# A nanobody against a YhcH/YjgK/YiaL family protein, mutation by mutation

The surface this nanobody covers is a largely helical patch on a YhcH/YjgK/YiaL family protein from Prolixibacteraceae. It mixes leucines and tyrosines with polar and charged side chains, and takes in adjoining loop and strand residues.

Target sequence: MITDQLKTLYRYKALFPELYNYLLQNDINSLGFGKHEISDTLFVLVNEYETNTNDIDILENHLKYIDFQIILAGSEKVALADSYISMHKQYDNEADYELVKAYPFFLNFTKNSFMVFYPNEYHHPGIIANKPEKVKKIVFKIKI

Starting nanobody: EVQLVESGGGLVQAGGSLRLSCVASGITSGSLGMAWYRQPPGNERDWVATIINEDTEYADSVKGRFTVSRDNAKNTLYLQMNSLEPEDTATYYCWDFLRDIWGQGTLVTVSS

The predicted pose of the binder on its target:
């Protein structure tokens, strides 16, 4: 798991070369909401949501893609775990998605920063940090 | 290749104002944000101001006196510096986050 500020993103270009090349050629702030295909190995999701406190001990996981998440506006907490107590929703191969119950720890995730989640790094983003607020987020999905 | 060129530095009396410009040359469609740094004589570079989209942040020492802005049509970053003090004397640099490139700097000297 990686967490850092956008102003340090240039330090990670060797880890994510295709993503970095996309950023050099495209303004991510001009992307419309929804899914955008970039290549066979990279797509991006742009969404906006209100933070809440629902089911904070139920965490998600992805097995086919790395999550490279960027917050452009707002702030949240992310529940995190490296192991789980029980399976809450079995892995959906088409959606690349499963849910687990875990004992999480929490990190703040603020505007103008990014987090990277590898497979089996369980996470539940979108949790209220101080008060409910709107978060604009960009998620790059990088195929393994 | 993208190059950054600062201008607008010079000698000014305390209480005066200057506007610095940073012009980006070359073709760039992508940007995450830019910043101003300054290097006082004999010291390290210090952060001054950051702009990401329309979101701005300032060092405490310049807050309320300096304003960072961007004109995307001209590929230019600005720093409006008001109520200048002798401790604002430095070489001012702009920085592009995504490309990790710096300008050559423009010298600002504030006399008492």

Numbering runs sequentially along each chain and follows no antibody scheme. All structures and outcomes here are computed, and none has been confirmed by experiment.

At the start, the binder's CDR3 loop lies against the target's helical residues K7, Y10, Y20, L23 and L24. CDR1 meets target Q25, D27 and I28, while CDR2 reaches target N29, K111 and N112. Each candidate carries one mutation and is compared with the incumbent, the best design so far.

## D100N

Binder D100, in CDR3, packs against target Y10. Replacing it with asparagine is predicted to strengthen binding, so this candidate becomes the incumbent and N100 is carried forward.

The new residue rests on the same tyrosine, so the contacts do not explain the gain. Possibly a neutral amide is easier than a carboxylate to shield from water beside an aromatic ring.

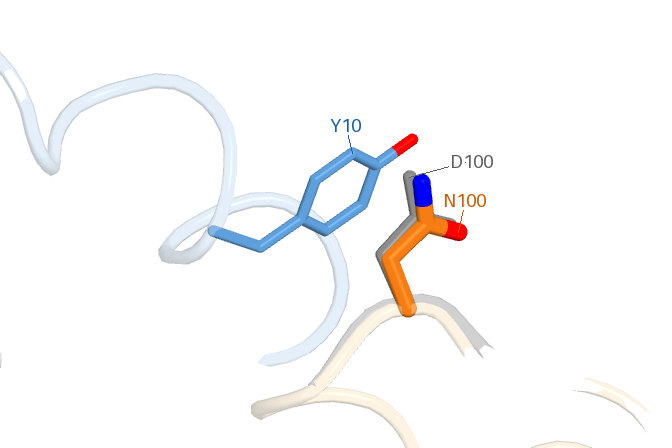
D100N beside target Y10, with the old side chain in gray, the new one in orange and target residues in blue. In every panel, a dashed line is a polar contact in that particular model; the text goes by what most predictions agree on, which may be fewer bonds.

## L98G

Binder L98, also in CDR3, nestles against target Y20, L23 and L24, and its backbone hydrogen-bonds to Y20. With glycine here, the predicted effect is strongly negative.

No reliable pose emerges. Glycine removes the whole side chain and loosens the backbone, which probably costs the loop a hydrophobic anchor.

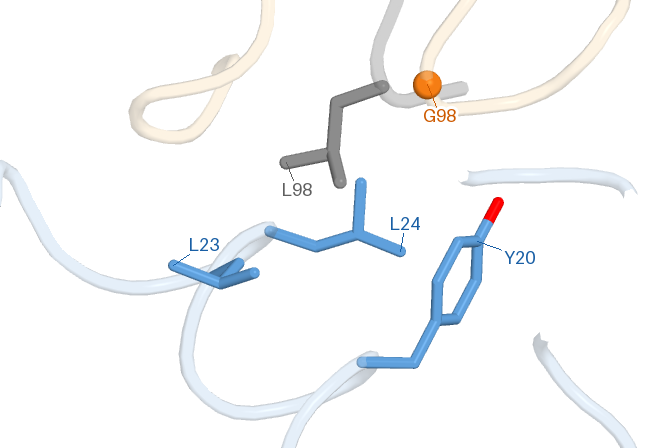
L98G with target Y20, L23 and L24.

## N53K

In CDR2, binder N53 lies against target N29. Lysine in its place is predicted to weaken binding greatly.

The complex cannot be modelled with confidence. A long, positively charged side chain may be hard to accommodate, particularly on a loop that also approaches target K111.

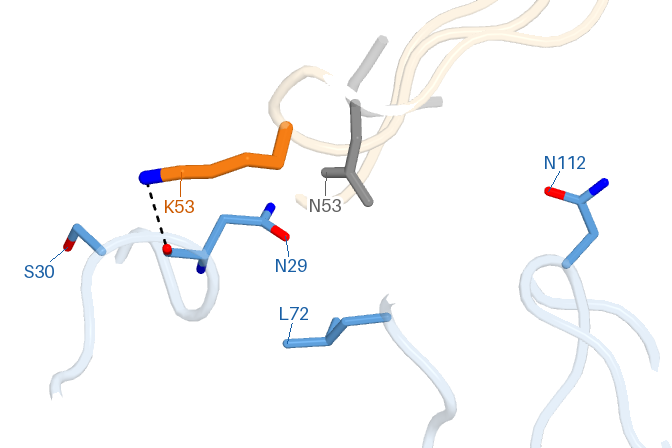
N53K with target N29, S30, L72 and N112.

## N53L

Leucine next replaces the same asparagine, the binder's contact with target N29. The predicted effect is neutral, and the incumbent stays.

L53 packs on target I28 as well as N29, and binder E54 now touches N29, but binder W95 loses target Y10. These changes may cancel out. The position does not seem to require a polar group.

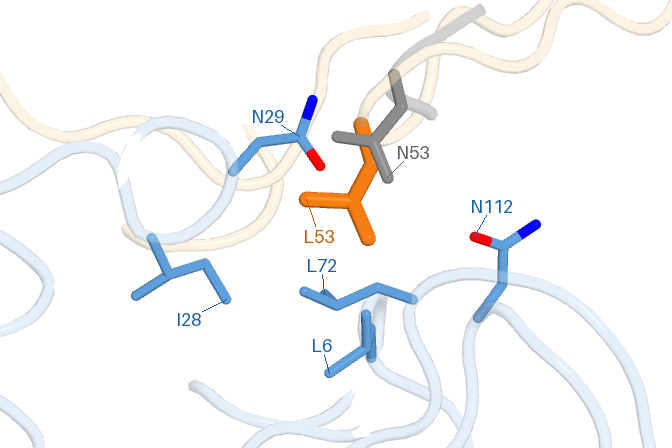
N53L with target L6, I28, N29, L72 and N112.

## N53T

This candidate puts threonine, short and branched, where binder N53 meets target N29. Predicted binding is essentially unchanged, so N53 is kept.

T53 packs on N29 as the asparagine does. Since leucine and threonine are tolerated and lysine is not, the site appears to accept uncharged side chains of modest length.

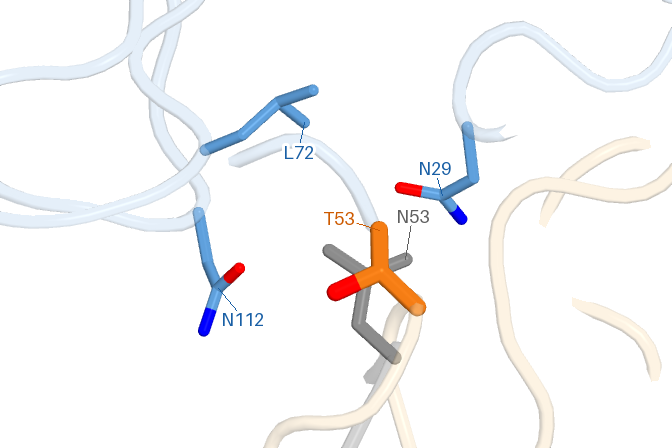
N53T with target N29, L72 and N112.

## L98N

Asparagine takes the place of binder L98 against target Y20, L23 and L24. The predicted effect is large and negative.

The model finds no convincing placement for the binder. Asparagine is roughly leucine's shape, so simply occupying the space seems insufficient: an amide would give up its water and find few partners among these nonpolar groups.

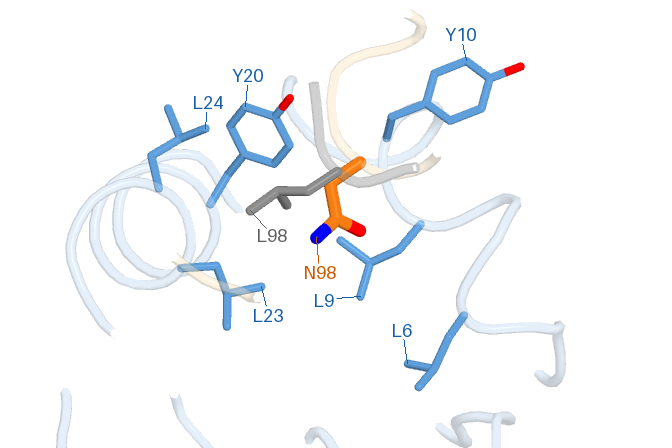
L98N laid onto the earlier design's pose, with target L6, L9, Y10, Y20, L23 and L24.

## F97R

Binder F97, in CDR3, packs against target K7. Mutation to arginine is predicted to weaken binding sharply.

The binding mode becomes uncertain. An aromatic ring can sit favorably against a lysine's hydrocarbon stem or charged tip, whereas arginine probably sets one positive charge against another.

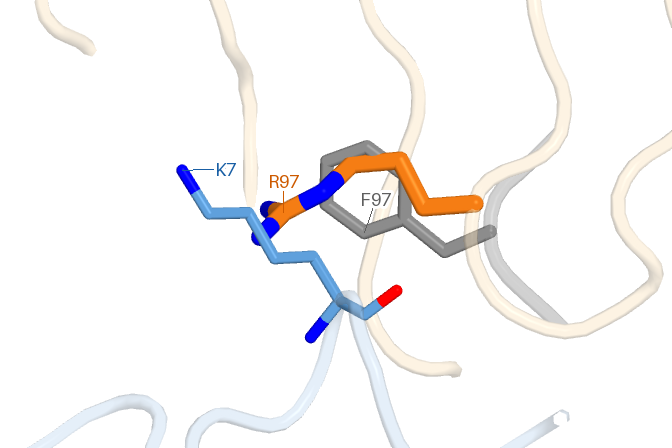
F97R laid onto the earlier design's pose, with target K7.

## F97E

Here glutamate replaces the binder's F97 ring beside target K7. The predicted effect is negative.

E97 still packs on K7, but no salt bridge appears, and binder L32 loses a contact that the incumbent makes with target L9. Opposite charges do not guarantee an ion pair, and the ring's broad nonpolar face seems the more useful feature.

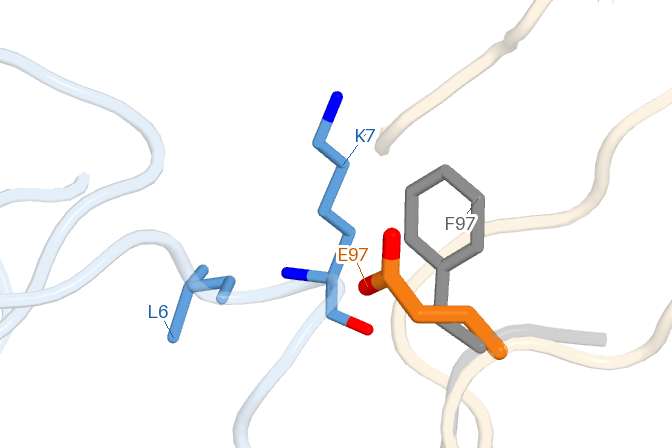
F97E with target L6 and K7.

## G30L

Binder G30, in CDR1, only grazes the target stretch from L23 to D27. Adding a leucine side chain is predicted to weaken binding severely.

No dependable pose results. A residue with little contact is not necessarily a vacancy: glycine may let the loop approach closely, or adopt a backbone shape that other residues resist.

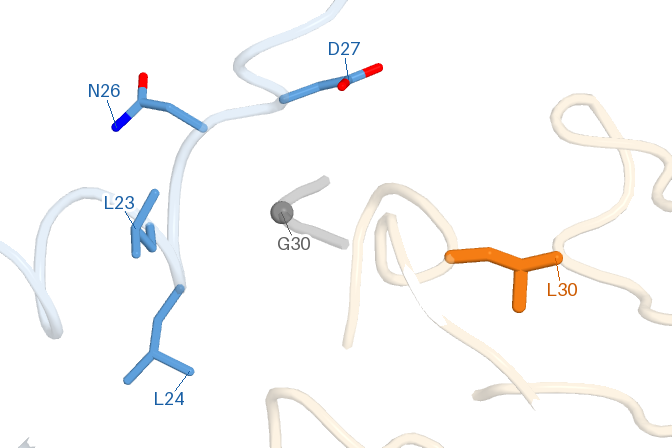
G30L laid onto the earlier design's pose, with target L23, L24, N26 and D27.

## D55Q

Binder D55, in CDR2, packs on target K111, forms a salt bridge with it and hydrogen-bonds to target N112. Glutamine has little predicted effect, and the incumbent is retained.

Q55 keeps only the packing on K111, and binder S29 loses its hydrogen bond to the backbone of target Q25. The salt bridge therefore looks dispensable, perhaps because water competes well for charges at a protein's surface.

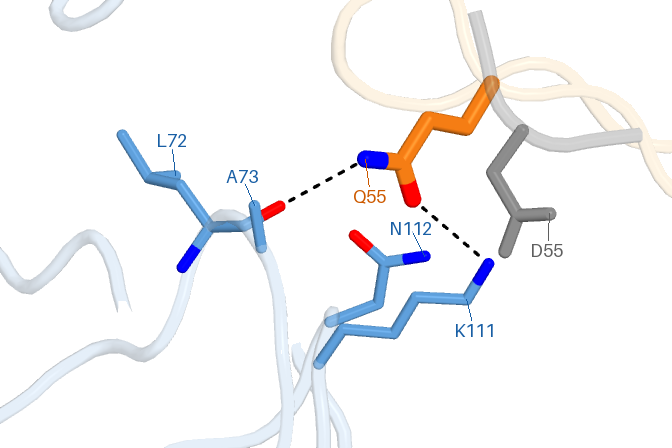
D55Q with target L72, A73, K111 and N112.

## D55G

Glycine removes the side chain through which binder D55 engages target K111 and N112. This is predicted to weaken binding substantially.

The nanobody shifts, leaving G55 in faint contact with target Y10. Binder I52 comes off N112, and binder W95 off Y10. Read alongside D55Q, this suggests that a side chain against K111, or a less flexible backbone, matters more than the charge.

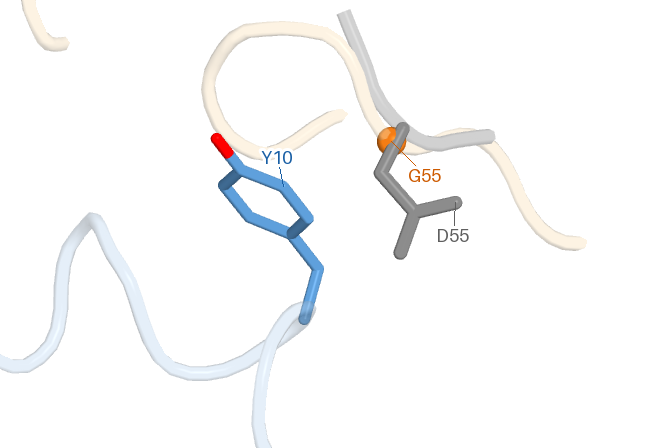
D55G with target Y10, the old binder laid onto the new pose.

## L98F

Phenylalanine offers a larger hydrophobic group where binder L98 meets target Y20, L23 and L24. Its predicted effect is strongly negative.

F98 keeps that packing and the backbone hydrogen bond to Y20, and also reaches target L9. Elsewhere, however, binder L32 loses L9 and binder W95 loses target K7. The ring may be too bulky for the surrounding residues to seat properly, so added contacts at one position can mislead.

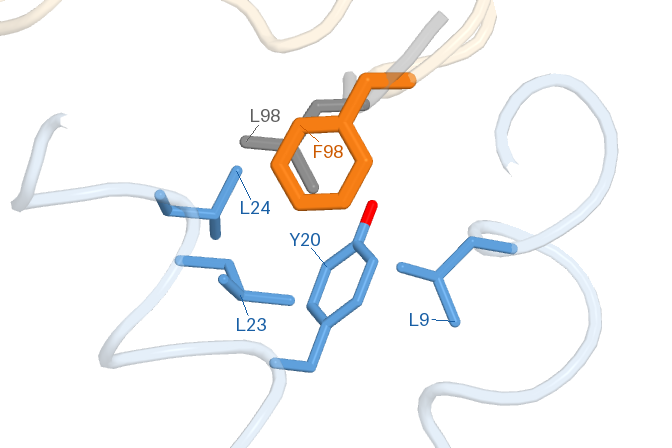
L98F with target L9, Y20, L23 and L24.

## F97D

Aspartate is tried in place of binder F97, the ring resting on target K7. Binding is predicted to weaken greatly.

The model settles on no trustworthy arrangement. Aspartate is shorter than glutamate and may lack even its limited packing. Charges of both signs have now fared worse than phenylalanine, pointing to the loss of the ring as a shared cause.

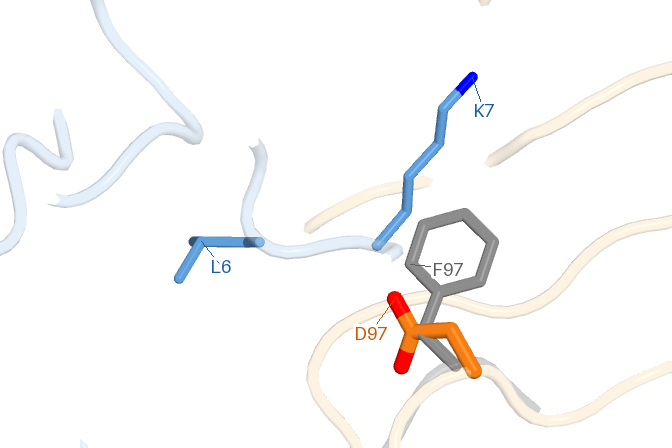
F97D with target L6 and K7.

## S31R

Binder S31, in CDR1, just brushes target L23 and N26. With arginine, the predicted effect is positive, and the candidate, carrying D100N/S31R, becomes the incumbent.

R31 forms a salt bridge and a backbone hydrogen bond with target D27. Its neighbors gain too: binder S29 hydrogen-bonds to the backbone of target L24, the backbone of binder G30 bonds to D27, and binder L32 packs on target L6. Arginine's reach and charge suit the aspartate, and the benefit probably includes better seating of the whole loop.

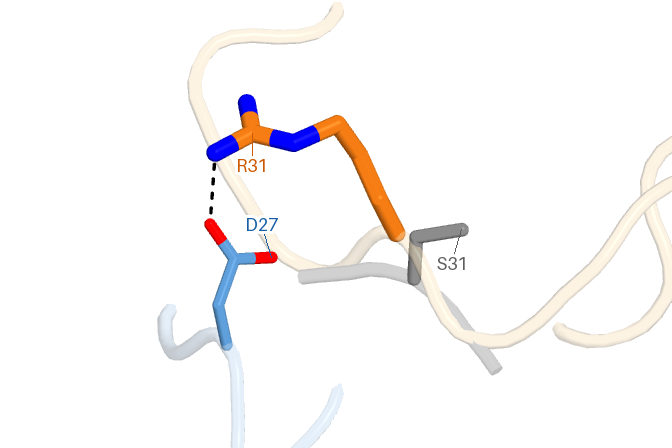
S31R with target D27.

## I52L

Binder I52, in CDR2, packs against target N112. Its isomer leucine is predicted to weaken binding.

L52 touches target L6 as well as N112, and binder N53 gains a hydrogen bond to N112. Meanwhile binder S29 loses its bond to the backbone of target L24, and binder W95 loses target K7. Moving the side chain's branch point may nudge the nanobody enough to disturb the other loops.

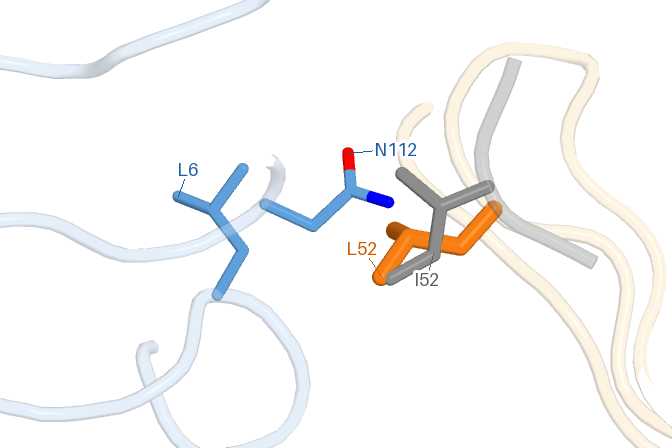
I52L with target L6 and N112.

## L32G

In the incumbent, binder L32 of CDR1 rests on target L6. Cutting it back to glycine has a large negative predicted effect.

The binder can no longer be placed confidently. The leucine probably supplies hydrophobic contact and also braces CDR1, though this mutation cannot separate the two roles.

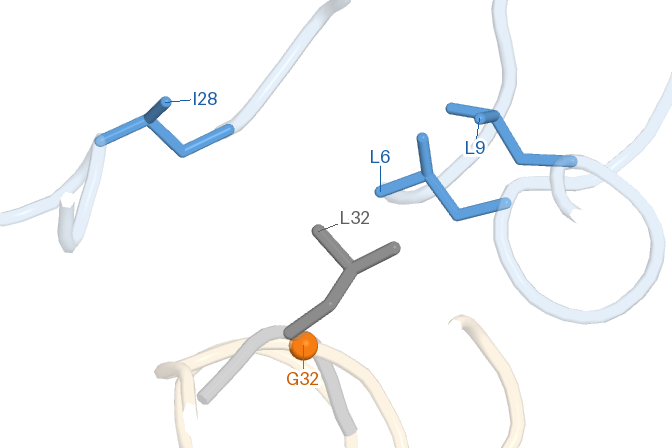
L32G laid onto the earlier design's pose, with target L6, L9 and I28.

## G30M

Binder G30 now hydrogen-bonds through its backbone to target D27. Methionine, more flexible than the leucine tried earlier, is predicted to weaken binding by a wide margin.

M30 makes no consistent contact with the target. Binder R31 picks up packing on target Q25 and hydrogen bonds to the backbones of L24 and Q25, while binder S29 loses those same interactions. The loop appears displaced, again suggesting that a bulky side chain does not fit here.

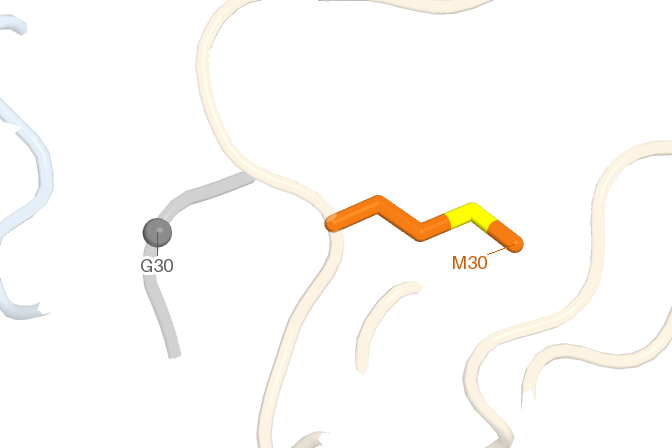
G30M, with the old binder laid onto the new pose and no target residue close enough to be drawn.

## The resulting design

The best design overall is S31R/D100N. It is predicted to bind much more strongly than the starting nanobody, although its modelled interface is only moderately confident.

Final sequence: EVQLVESGGGLVQAGGSLRLSCVASGITSGRLGMAWYRQPPGNERDWVATIINEDTEYADSVKGRFTVSRDNAKNTLYLQMNSLEPEDTATYYCWDFLRNIWGQGTLVTVSS

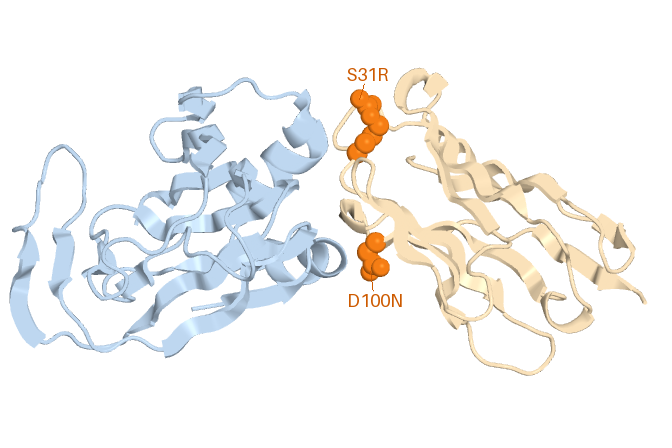
The whole final complex, with the target in pale blue, the binder in pale orange and the side chains that differ from the start as orange spheres.

## What this target wants from a binder

In CDR3, the predictions favor leucine at binder position 98, against target Y20, L23 and L24, and phenylalanine at 97, against target K7. Beside target Y10, neutral asparagine at binder 100 is preferred to aspartate. Binder W95 and R99 also pack on the target, but their alternatives are untested.

In CDR1, they favor glycine at 30, arginine at 31 to pair with target D27, and leucine at 32 against target L6, with binder S29 bonding to the target's backbone. In CDR2, isoleucine is preferred to leucine at 52, next to target N112. Binder 53 accepts asparagine, leucine or threonine beside target N29, and binder 55 accepts aspartate or glutamine against target K111.

The predictions argue against glycine at binder 32, 55 or 98, bulk at 30, lysine at 53, charge at 97, and a polar or oversized side chain at 98. They also disfavor mutations that buy a new local contact by unseating other parts of the interface.